User: A lone phenylalanine, set in a strand among glutamines, alanines and acidic residues, marks a patch on a MarR family transcriptional regulator from Pseudomonadota. I want to understand what a nanobody needs to fit there.

The target sequence is: MLIHCKRAYEPAMADDGQRFLVDRLWPRGVSHERLQAQWLKEVAPSNELRQWFDHRAERWDEFRQRYWRELAAQPRSLAPLRDALAAGPVTLVYGARDTGHNQAVALRDYLLAHPRRAA

The starting nanobody is: QVQLVESGGGSVQAGGSLRLSCAASGQTLSEYSVGWFRQAPGKEREGVAALNPKYGWKYYADSVKGRFTVSLDNAKNTVYLQMNSLKPEDTALYYCAAQKRGGYIFLKESSYIYWGQGTQVTVSA

Folding the sequences together gives this model.
Amino acid sequence: MLIHCKRAYEPAMADDGQRFLVDRLWPRGVSHERLQAQWLKEVAPSNELRQWFDHRAERWDEFRQRYWRELAAQPRSLAPLRDALAAGPVTLVYGARDTGHNQAVALRDYLLAHPRRAA
Amino acid sequence: QVQLVESGGGSVQAGGSLRLSCAASGQTLSEYSVGWFRQAPGKEREGVAALNPKYGWKYYADSVKGRFTVSLDNAKNTVYLQMNSLKPEDTALYYCAAQKRGGYIFLKESSYIYWGQGTQVTVSA
């Protein structure tokens, strides 16, 4: 199972597979056509959690735990990602400047730790 | 495998409307991502609109957003492209394409495997 995380401003590549934007807000200055990603706003962290985290790396461990609880509470929102992973590589696209402490990284880790169960 | 046949092309004056149809056989389109592409003479083929029926996602090129609408009629296994407020720049050969890859809709032609033969749309000034 191959999951990439990529900033919205990096070029899309063939090896990206299916691309999903996992931000609640659309990245500034990037058209839908140029981003080449499906917006999955429903899997993004809640506004409350995003605002609380405020890109503060010292809050990363708690952010990750709280975000994982949000994901576990809405498992149907993950269906498009799980369908795509069954078909090949996936790239989670995000806007944040911190490439190590963002929701795409936390979401990737969640999906790797909780693979789809057979129906 | 799925087979796609486009229809509904023709000539129209600027400001007019046309509806293209993409009829599918062999498989139901509800399990496919479906895209519309176009190629003007001397230009590369470009994505125009796309539909993922499973998740209800619709996607439009910036140049057609607000003027074109994509939809699916499951009973007829047919995807439509309603084109309003047509401009001479919309003149092109229009293709329907499909791919069985759940999870996303994409205006990138390399994402699609099954293609129709195209239908010509000509918009005169």
């Amino acid at each position: 199972m191959l999951i990439h995380c990529k900033r919205a401003y990096e070029p899309a590549m063939a090896d990206d597979g299916q691309r999903f934007l996992v931000d609640r807000l659309w990245p500034r200055g990037v058209s839908h056509e140029r981003l080449q990603a499906q917006w999955l706003k429903e899997v993004a962290p809640s506004n409350e959690l995003r605002q609380w985290f405020d890109h503060r790396a010292e809050r990363w461990d708690e952010f990750r735990q709280r975000y994982w609880r949000e994901l576990a509470a809405q498992p149907r929102s993950l269906a498009p990602l799980r369908d795509a992973l069954a078909a090949g590589p996936v790239t989670l696209v995000y806007g944040a400047r911190d490439t190590g402490h963002n929701q795409a990284v936390a979401l990737r880790d969640y999906l790797l730790a909780h693979p789809r169960r057979a129906a | 495998q799925v087979q796609l046949v486009e229809s509904g092309g023709g000539s129209v004056q600027a400001g007019g409307s046309l509806r293209l149809s993409c009829a599918a056989s062999g498989q139901t389109l509800s399990e496919y991502s479906v895209g519309w592409f176009r190629q003007a003479p001397g230009k590369e083929r470009e994505g125009v609109a796309a539909l993922n029926p499973k998740y209800g996602w619709k996607y439009y090129a910036d140049s057609v957003k607000g003027r074109f609408t994509v939809s699916l009629d499951n009973a007829k296994n047919t995807v439509y492209l309603q084109m309003n407020s047509l401009k001479p720049e919309d003149t092109a050969l229009y293709y329907c394409a499909a791919q069985k890859r759940g999870g996303y809709i994409f205006l990138k032609e390399s994402s699609y495997i099954y293609w129709g033969q195209g239908t010509q749309v000509t918009v005169s000034a």

Reply: All structures and binding effects here are model predictions, not experimental findings. Numbering is sequential along each chain, without an antibody scheme. Each mutant is compared with the baseline, the best design so far. The starting nanobody has no reliable docked position, so its contacts are unknown.

User: True or false: the nanobody substitutions Asn52Tyr in CDR2 and Tyr104Phe in CDR3 together favor binding.

Reply: False; they are predicted to disfavor it. One adds an aromatic ring and the other removes a hydroxyl, but the mutant has no dependable pose to explain the loss.

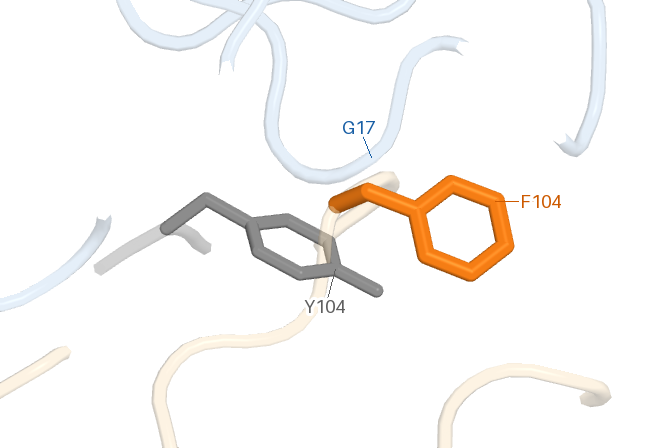
Tyr104Phe near target Gly17, with the old side chain gray, the new one orange and the target's residues blue. These views use one predicted model apiece and draw its polar contacts as dashes; only those that persist from model to model count as bonds in the text.

User: Is Trp57Arg in CDR2 with Gly102Arg in CDR3 worth pursuing?

Reply: No, it is predicted to bind worse. It adds two positive charges at the cost of a broad ring and a flexible glycine. The docking stays uncertain, so neither substitution can be singled out.

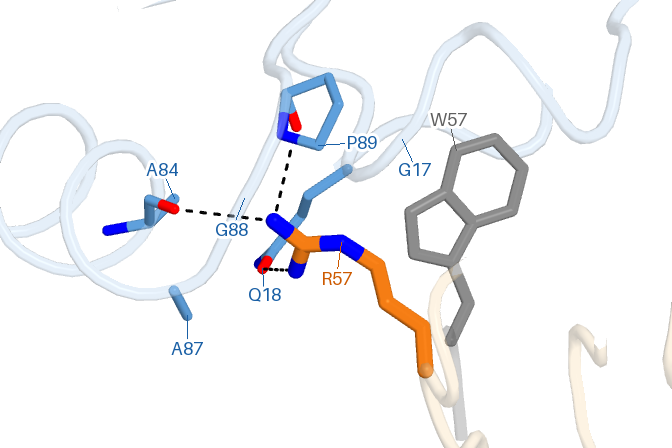
Trp57Arg with target Gly17, Gln18, Ala84, Ala87 and Pro89.

User: Classify the effect on binding of Tyr55Ile in CDR2 with Gly103Trp in CDR3.

Reply: Decreased, in the model. CDR2 loses a ring that can hydrogen-bond and CDR3 gains considerable bulk, with no trustworthy interface to show which matters.

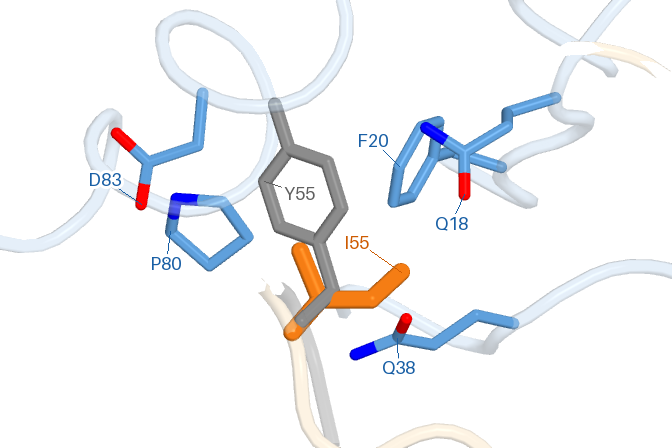
Tyr55Ile with target Gln18, Phe20, Gln38, Pro80 and Asp83.

User: Label Tyr55Phe with Gly103Tyr, at those same positions, as gain, loss or neutral.

Reply: A predicted loss, again without a settled pose. Both this mutant and the previous one remove the Tyr55 hydroxyl and replace Gly103 with an aromatic residue, so either could be the cost.

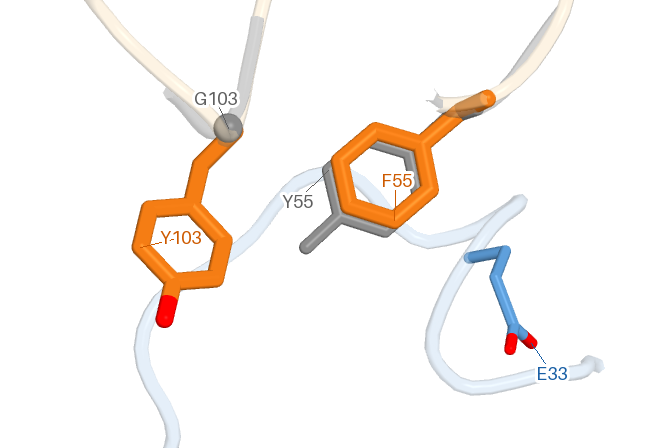
Tyr55Phe and Gly103Tyr, with target Glu33.

User: What happens to binding if I introduce Asn52Tyr alone?

Reply: Predicted binding decreases. This isolates the substitution as unhelpful in the starting sequence, though the placement is too uncertain to say why.

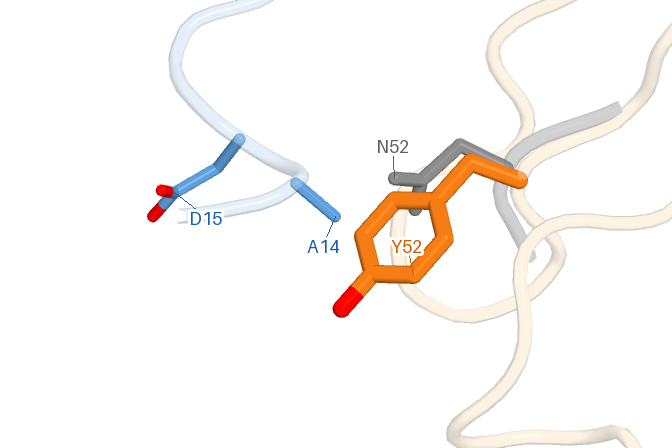
Asn52Tyr near target Ala14 and Asp15.

User: True or false: Arg101Glu with Phe106Ile, both in CDR3, favors binding.

Reply: False; the prediction is weaker binding. Reversing a charge and swapping a ring for a branched side chain leaves the docking unresolved. The starting sequence remains the baseline.

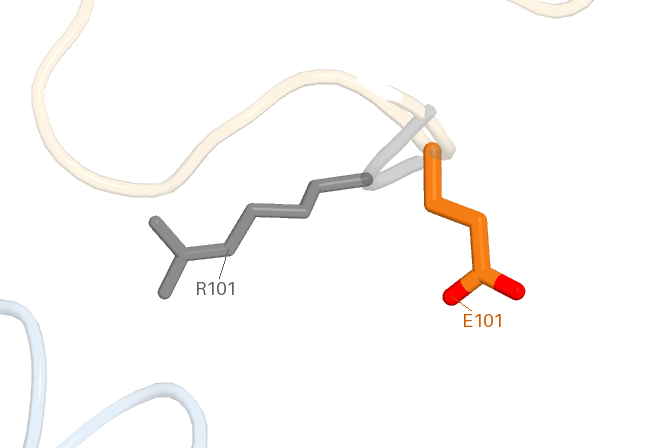
Arg101Glu, with no target residue close enough to draw.

User: Is the CDR3 combination Phe106Pro, Lys108Leu and Ser110Glu worth pursuing?

Reply: Yes, it is predicted to bind better, and it becomes the baseline. A credible pose appears, with Leu108 resting against target Ala14 and Pro106 grazing target Gln36. Glu110 has no persistent partner. Leucine plausibly suits alanine's methyl group better than a charged lysine does, and proline may stiffen the loop, but the three share the credit.

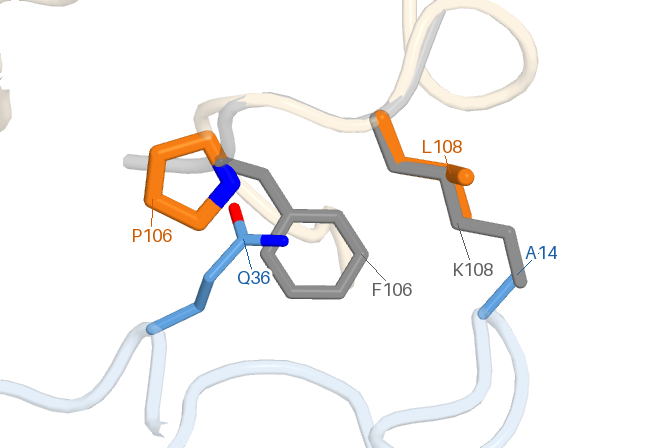
Lys108Leu and Phe106Pro with target Ala14 and Gln36.

User: In CDR3, Tyr104 brushes target Gly17 and Gln18, and Pro106 brushes Gln36. Classify the effect of Tyr104Trp with Pro106Lys.

Reply: Sharply decreased, by prediction. The nanobody no longer docks reliably. Tryptophan may be too large for its place, or lysine may loosen a loop that proline holds in shape.

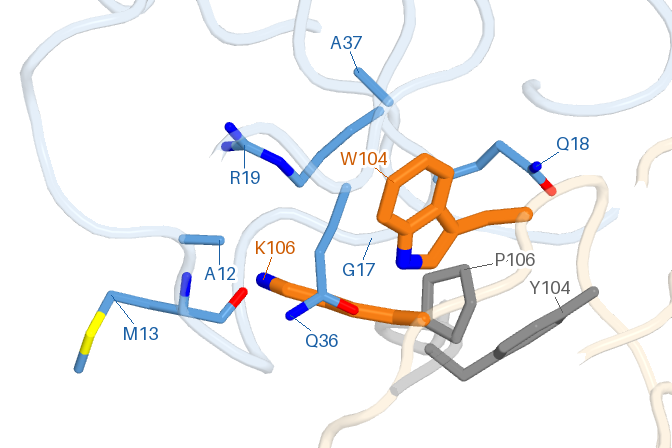
Tyr104Trp and Pro106Lys with target residues including Gly17, Gln18, Arg19 and Gln36.

User: Gln99, also in CDR3, has no lasting target contact, while Tyr104 has those light ones. Is Gln99Pro with Tyr104Phe a gain, a loss or neutral?

Reply: A predicted gain, and both carry forward. Pro99 has no steady partner either, and Phe104 still only skims Gly17 and Gln18, so the hydroxyl seems dispensable. Elsewhere, nanobody Trp57 comes to lie against target Leu40. A subtle change in loop shape could be responsible, but contacts at the substituted positions don't explain the improvement.

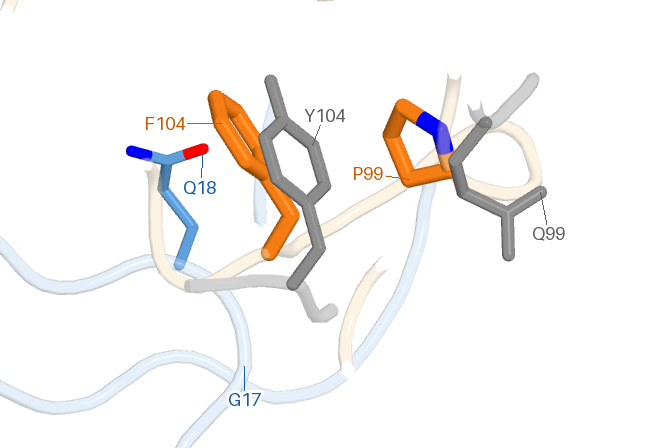
Tyr104Phe and Gln99Pro, with target Gly17 and Gln18.

User: Gly102 in CDR3 makes only glancing contact with target Gln18 and Ala87. What happens with Gly102Tyr?

Reply: Predicted binding decreases. The tyrosine does press against Ala87, but the light touch on Gln18 is gone. The loop may need glycine's small size or backbone freedom more than it needs extra contact.

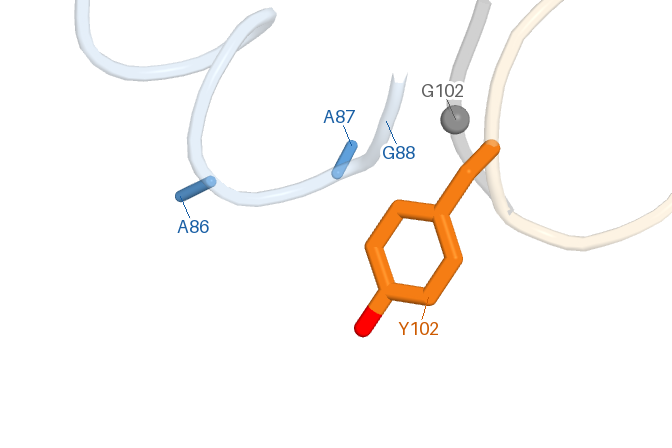
Gly102Tyr with target Ala86, Ala87 and Gly88.

User: Gly102 stays, then, while Pro106 now sits against target Gln36 and Leu108 against Ala14. True or false: Gly102Ser, Pro106Ala and Leu108Val together favor binding.

Reply: False; the model disfavors them. Ser102 and Ala106 keep their predecessors' partners, but Val108 leaves Ala14 for Gln36, adding a backbone hydrogen bond there.

The pose also shifts. Nanobody Tyr59 gives up its hydrogen bond to target Gln38, instead meeting His32 and bonding to the backbones of His32 and Glu33. Nanobody Asp62 loses contact with target Glu33, as does nanobody Ile105 with target Arg19. The new bonds apparently don't repay those losses, though no single substitution can be blamed.

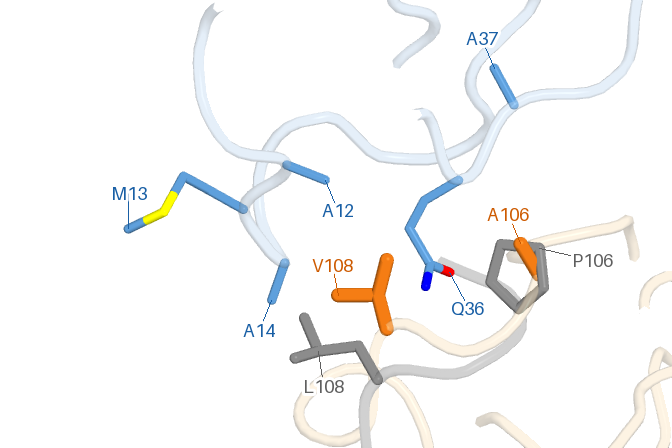
Leu108Val and Pro106Ala with target Ala12, Met13, Ala14, Gln36 and Ala37.

User: Tyr55 in CDR2 lies against target Pro80 and hydrogen-bonds to Asp83, and Leu108 touches Ala14. Is Tyr55Lys with Leu108Phe worth pursuing?

Reply: No, it is predicted to bind far worse, and the defined pose disappears. Lysine could in principle pair with Asp83, but it offers no flat ring to Pro80. Phenylalanine may also fit poorly in leucine's place, and the two effects can't be separated.

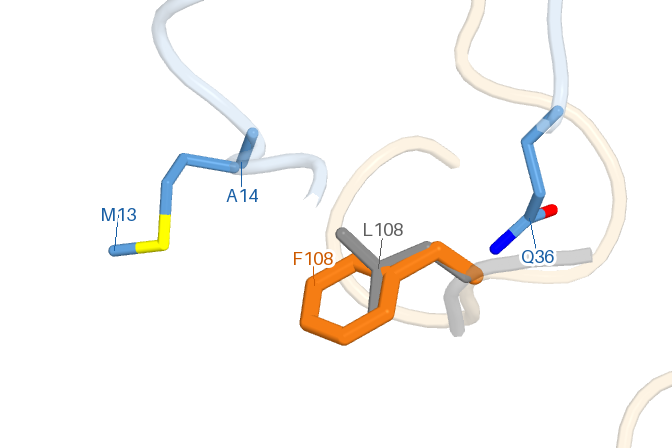
Leu108Phe with target Met13, Ala14 and Gln36.

User: Ser111 in CDR3 makes no consistent contact with the target. Classify the effect of Ser111Thr.

Reply: Increased, according to the prediction, so this is the new baseline. Thr111 reaches target Ala14. Threonine keeps the hydroxyl and adds a methyl group, which probably extends the nonpolar cover over that alanine.

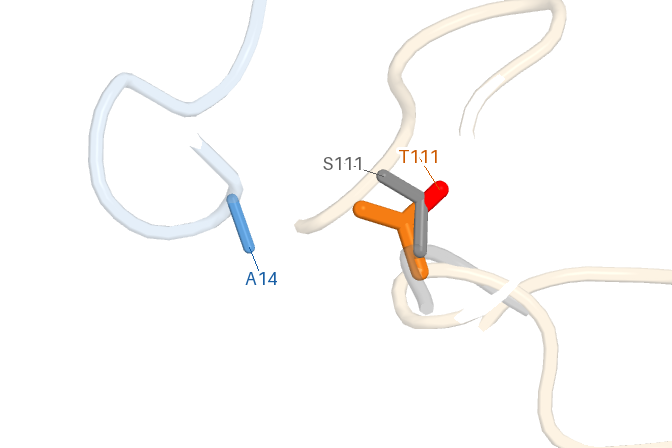
Ser111Thr beside target Ala14.

User: Leu108 now touches target Met13 as well as Ala14, and Tyr55 still meets Pro80 and Asp83. How would you label Tyr55Phe with Leu108Val?

Reply: A large predicted loss, with no reliable pose left. Phenylalanine keeps the ring but cannot hydrogen-bond to Asp83, and valine has less reach than leucine. An earlier mutant containing Val108 still docks, which casts suspicion on the missing hydroxyl, but that mutant has a different background and doesn't settle it.

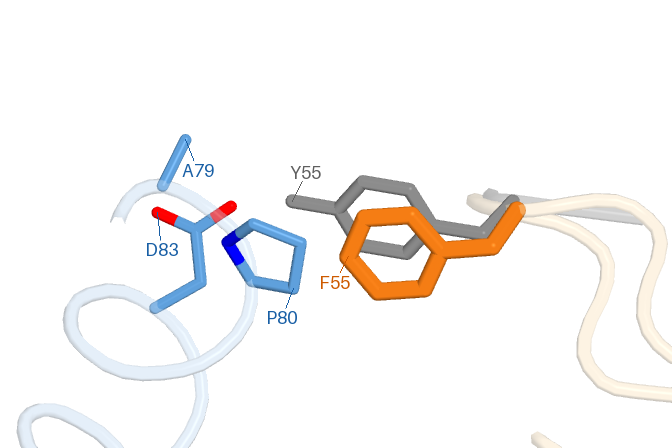
Tyr55Phe with target Ala79, Pro80 and Asp83.

User: Ile105 in CDR3 nestles among target Ala14, Arg19 and Gln36. What happens to binding with Ile105Thr?

Reply: It is expected to decrease. Thr105 hydrogen-bonds to the backbone of target Gly17, and nanobody Phe104 settles against Gln18, but isoleucine's three partners are lost. This position seems to need a hydrophobic side chain large enough to span the alanine and the carbon stems of arginine and glutamine.

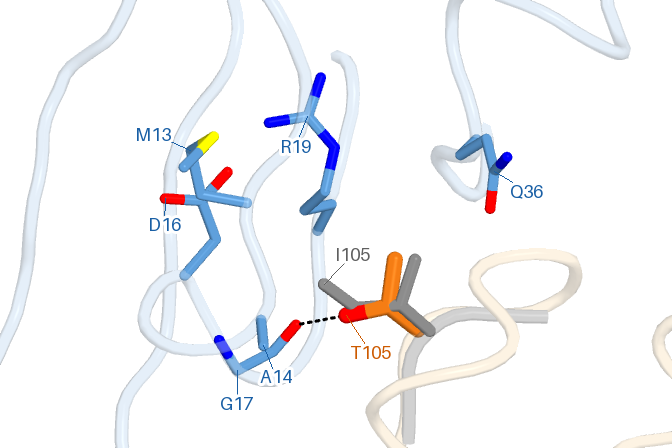
Ile105Thr with target residues including Ala14, Gly17, Arg19 and Gln36.

User: Asn52 in CDR2 has no stable partner, and Arg101 in CDR3 just grazes target Ala87. True or false: Asn52Tyr with Arg101Pro favors binding to the target.

Reply: True, in the model, and both are kept. Tyr52 lies against target Gln18, Pro101 retains the faint Ala87 contact, and nanobody Glu110 now reaches target Ala14. The ring may supply packing that asparagine is too short for, while proline may steady CDR3. Asn52Tyr alone is unfavorable in the starting sequence, so either its value depends on the remodelled CDR3 or Arg101Pro provides the benefit.

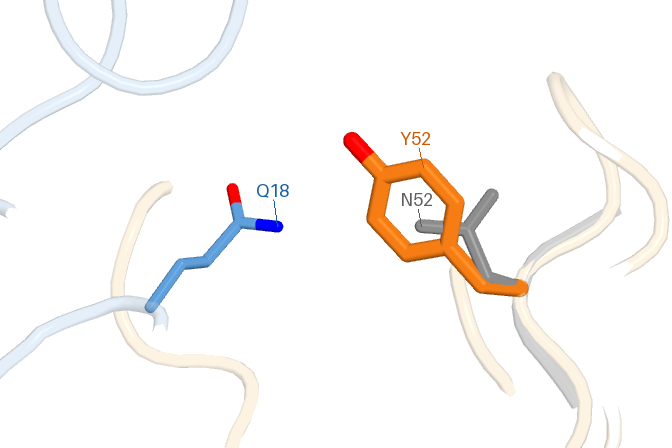
Asn52Tyr beside target Gln18.

User: Which design comes out best overall?

Reply: That last mutant, which has a confidently modelled interface and is predicted to bind far better than the start. It carries Asn52Tyr, Gln99Pro, Arg101Pro, Tyr104Phe, Phe106Pro, Lys108Leu, Ser110Glu and Ser111Thr.

Its sequence is: QVQLVESGGGSVQAGGSLRLSCAASGQTLSEYSVGWFRQAPGKEREGVAALYPKYGWKYYADSVKGRFTVSLDNAKNTVYLQMNSLKPEDTALYYCAAPKPGGFIPLLEETYIYWGQGTQVTVSA

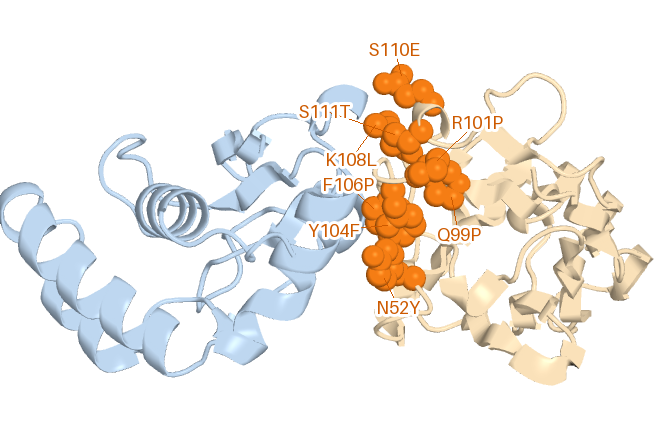
The final complex, with the target pale blue, the nanobody pale orange and the side chains that differ from the start as orange spheres.

User: So what does this target want from a binder?

Reply: The predictions favor two main contact regions. In CDR3, they favor aliphatic side chains: Ile105 across target Ala14, Arg19 and Gln36, and Leu108 against Met13 and Ala14. Thr111 and Glu110 add cover on Ala14, Pro106 rests on Gln36, and the backbones of Leu107 and Leu108 hydrogen-bond to that glutamine.

In CDR2, they favor aromatic rings supported by polar bonds. Trp57 covers target Phe20, Gln38 and Pro80, Tyr52 meets Gln18, and Tyr59 hydrogen-bonds to Gln38. Tyr55 offers a ring to Pro80 and a hydrogen bond to Asp83, which also forms a salt bridge with nanobody Lys54. At the edge, nanobody Leu107 and framework Asp62 touch target Glu33, although Asp62 brings a like charge close to it.

The clearest things to avoid are a small polar residue like threonine at 105 and a bulky one like tyrosine at 102. Replacing Tyr55, Pro106 or Leu108 also looks risky, though that evidence comes only from combined substitutions. The predictions generally favor preserving the existing packing over trading it for a new hydrogen bond.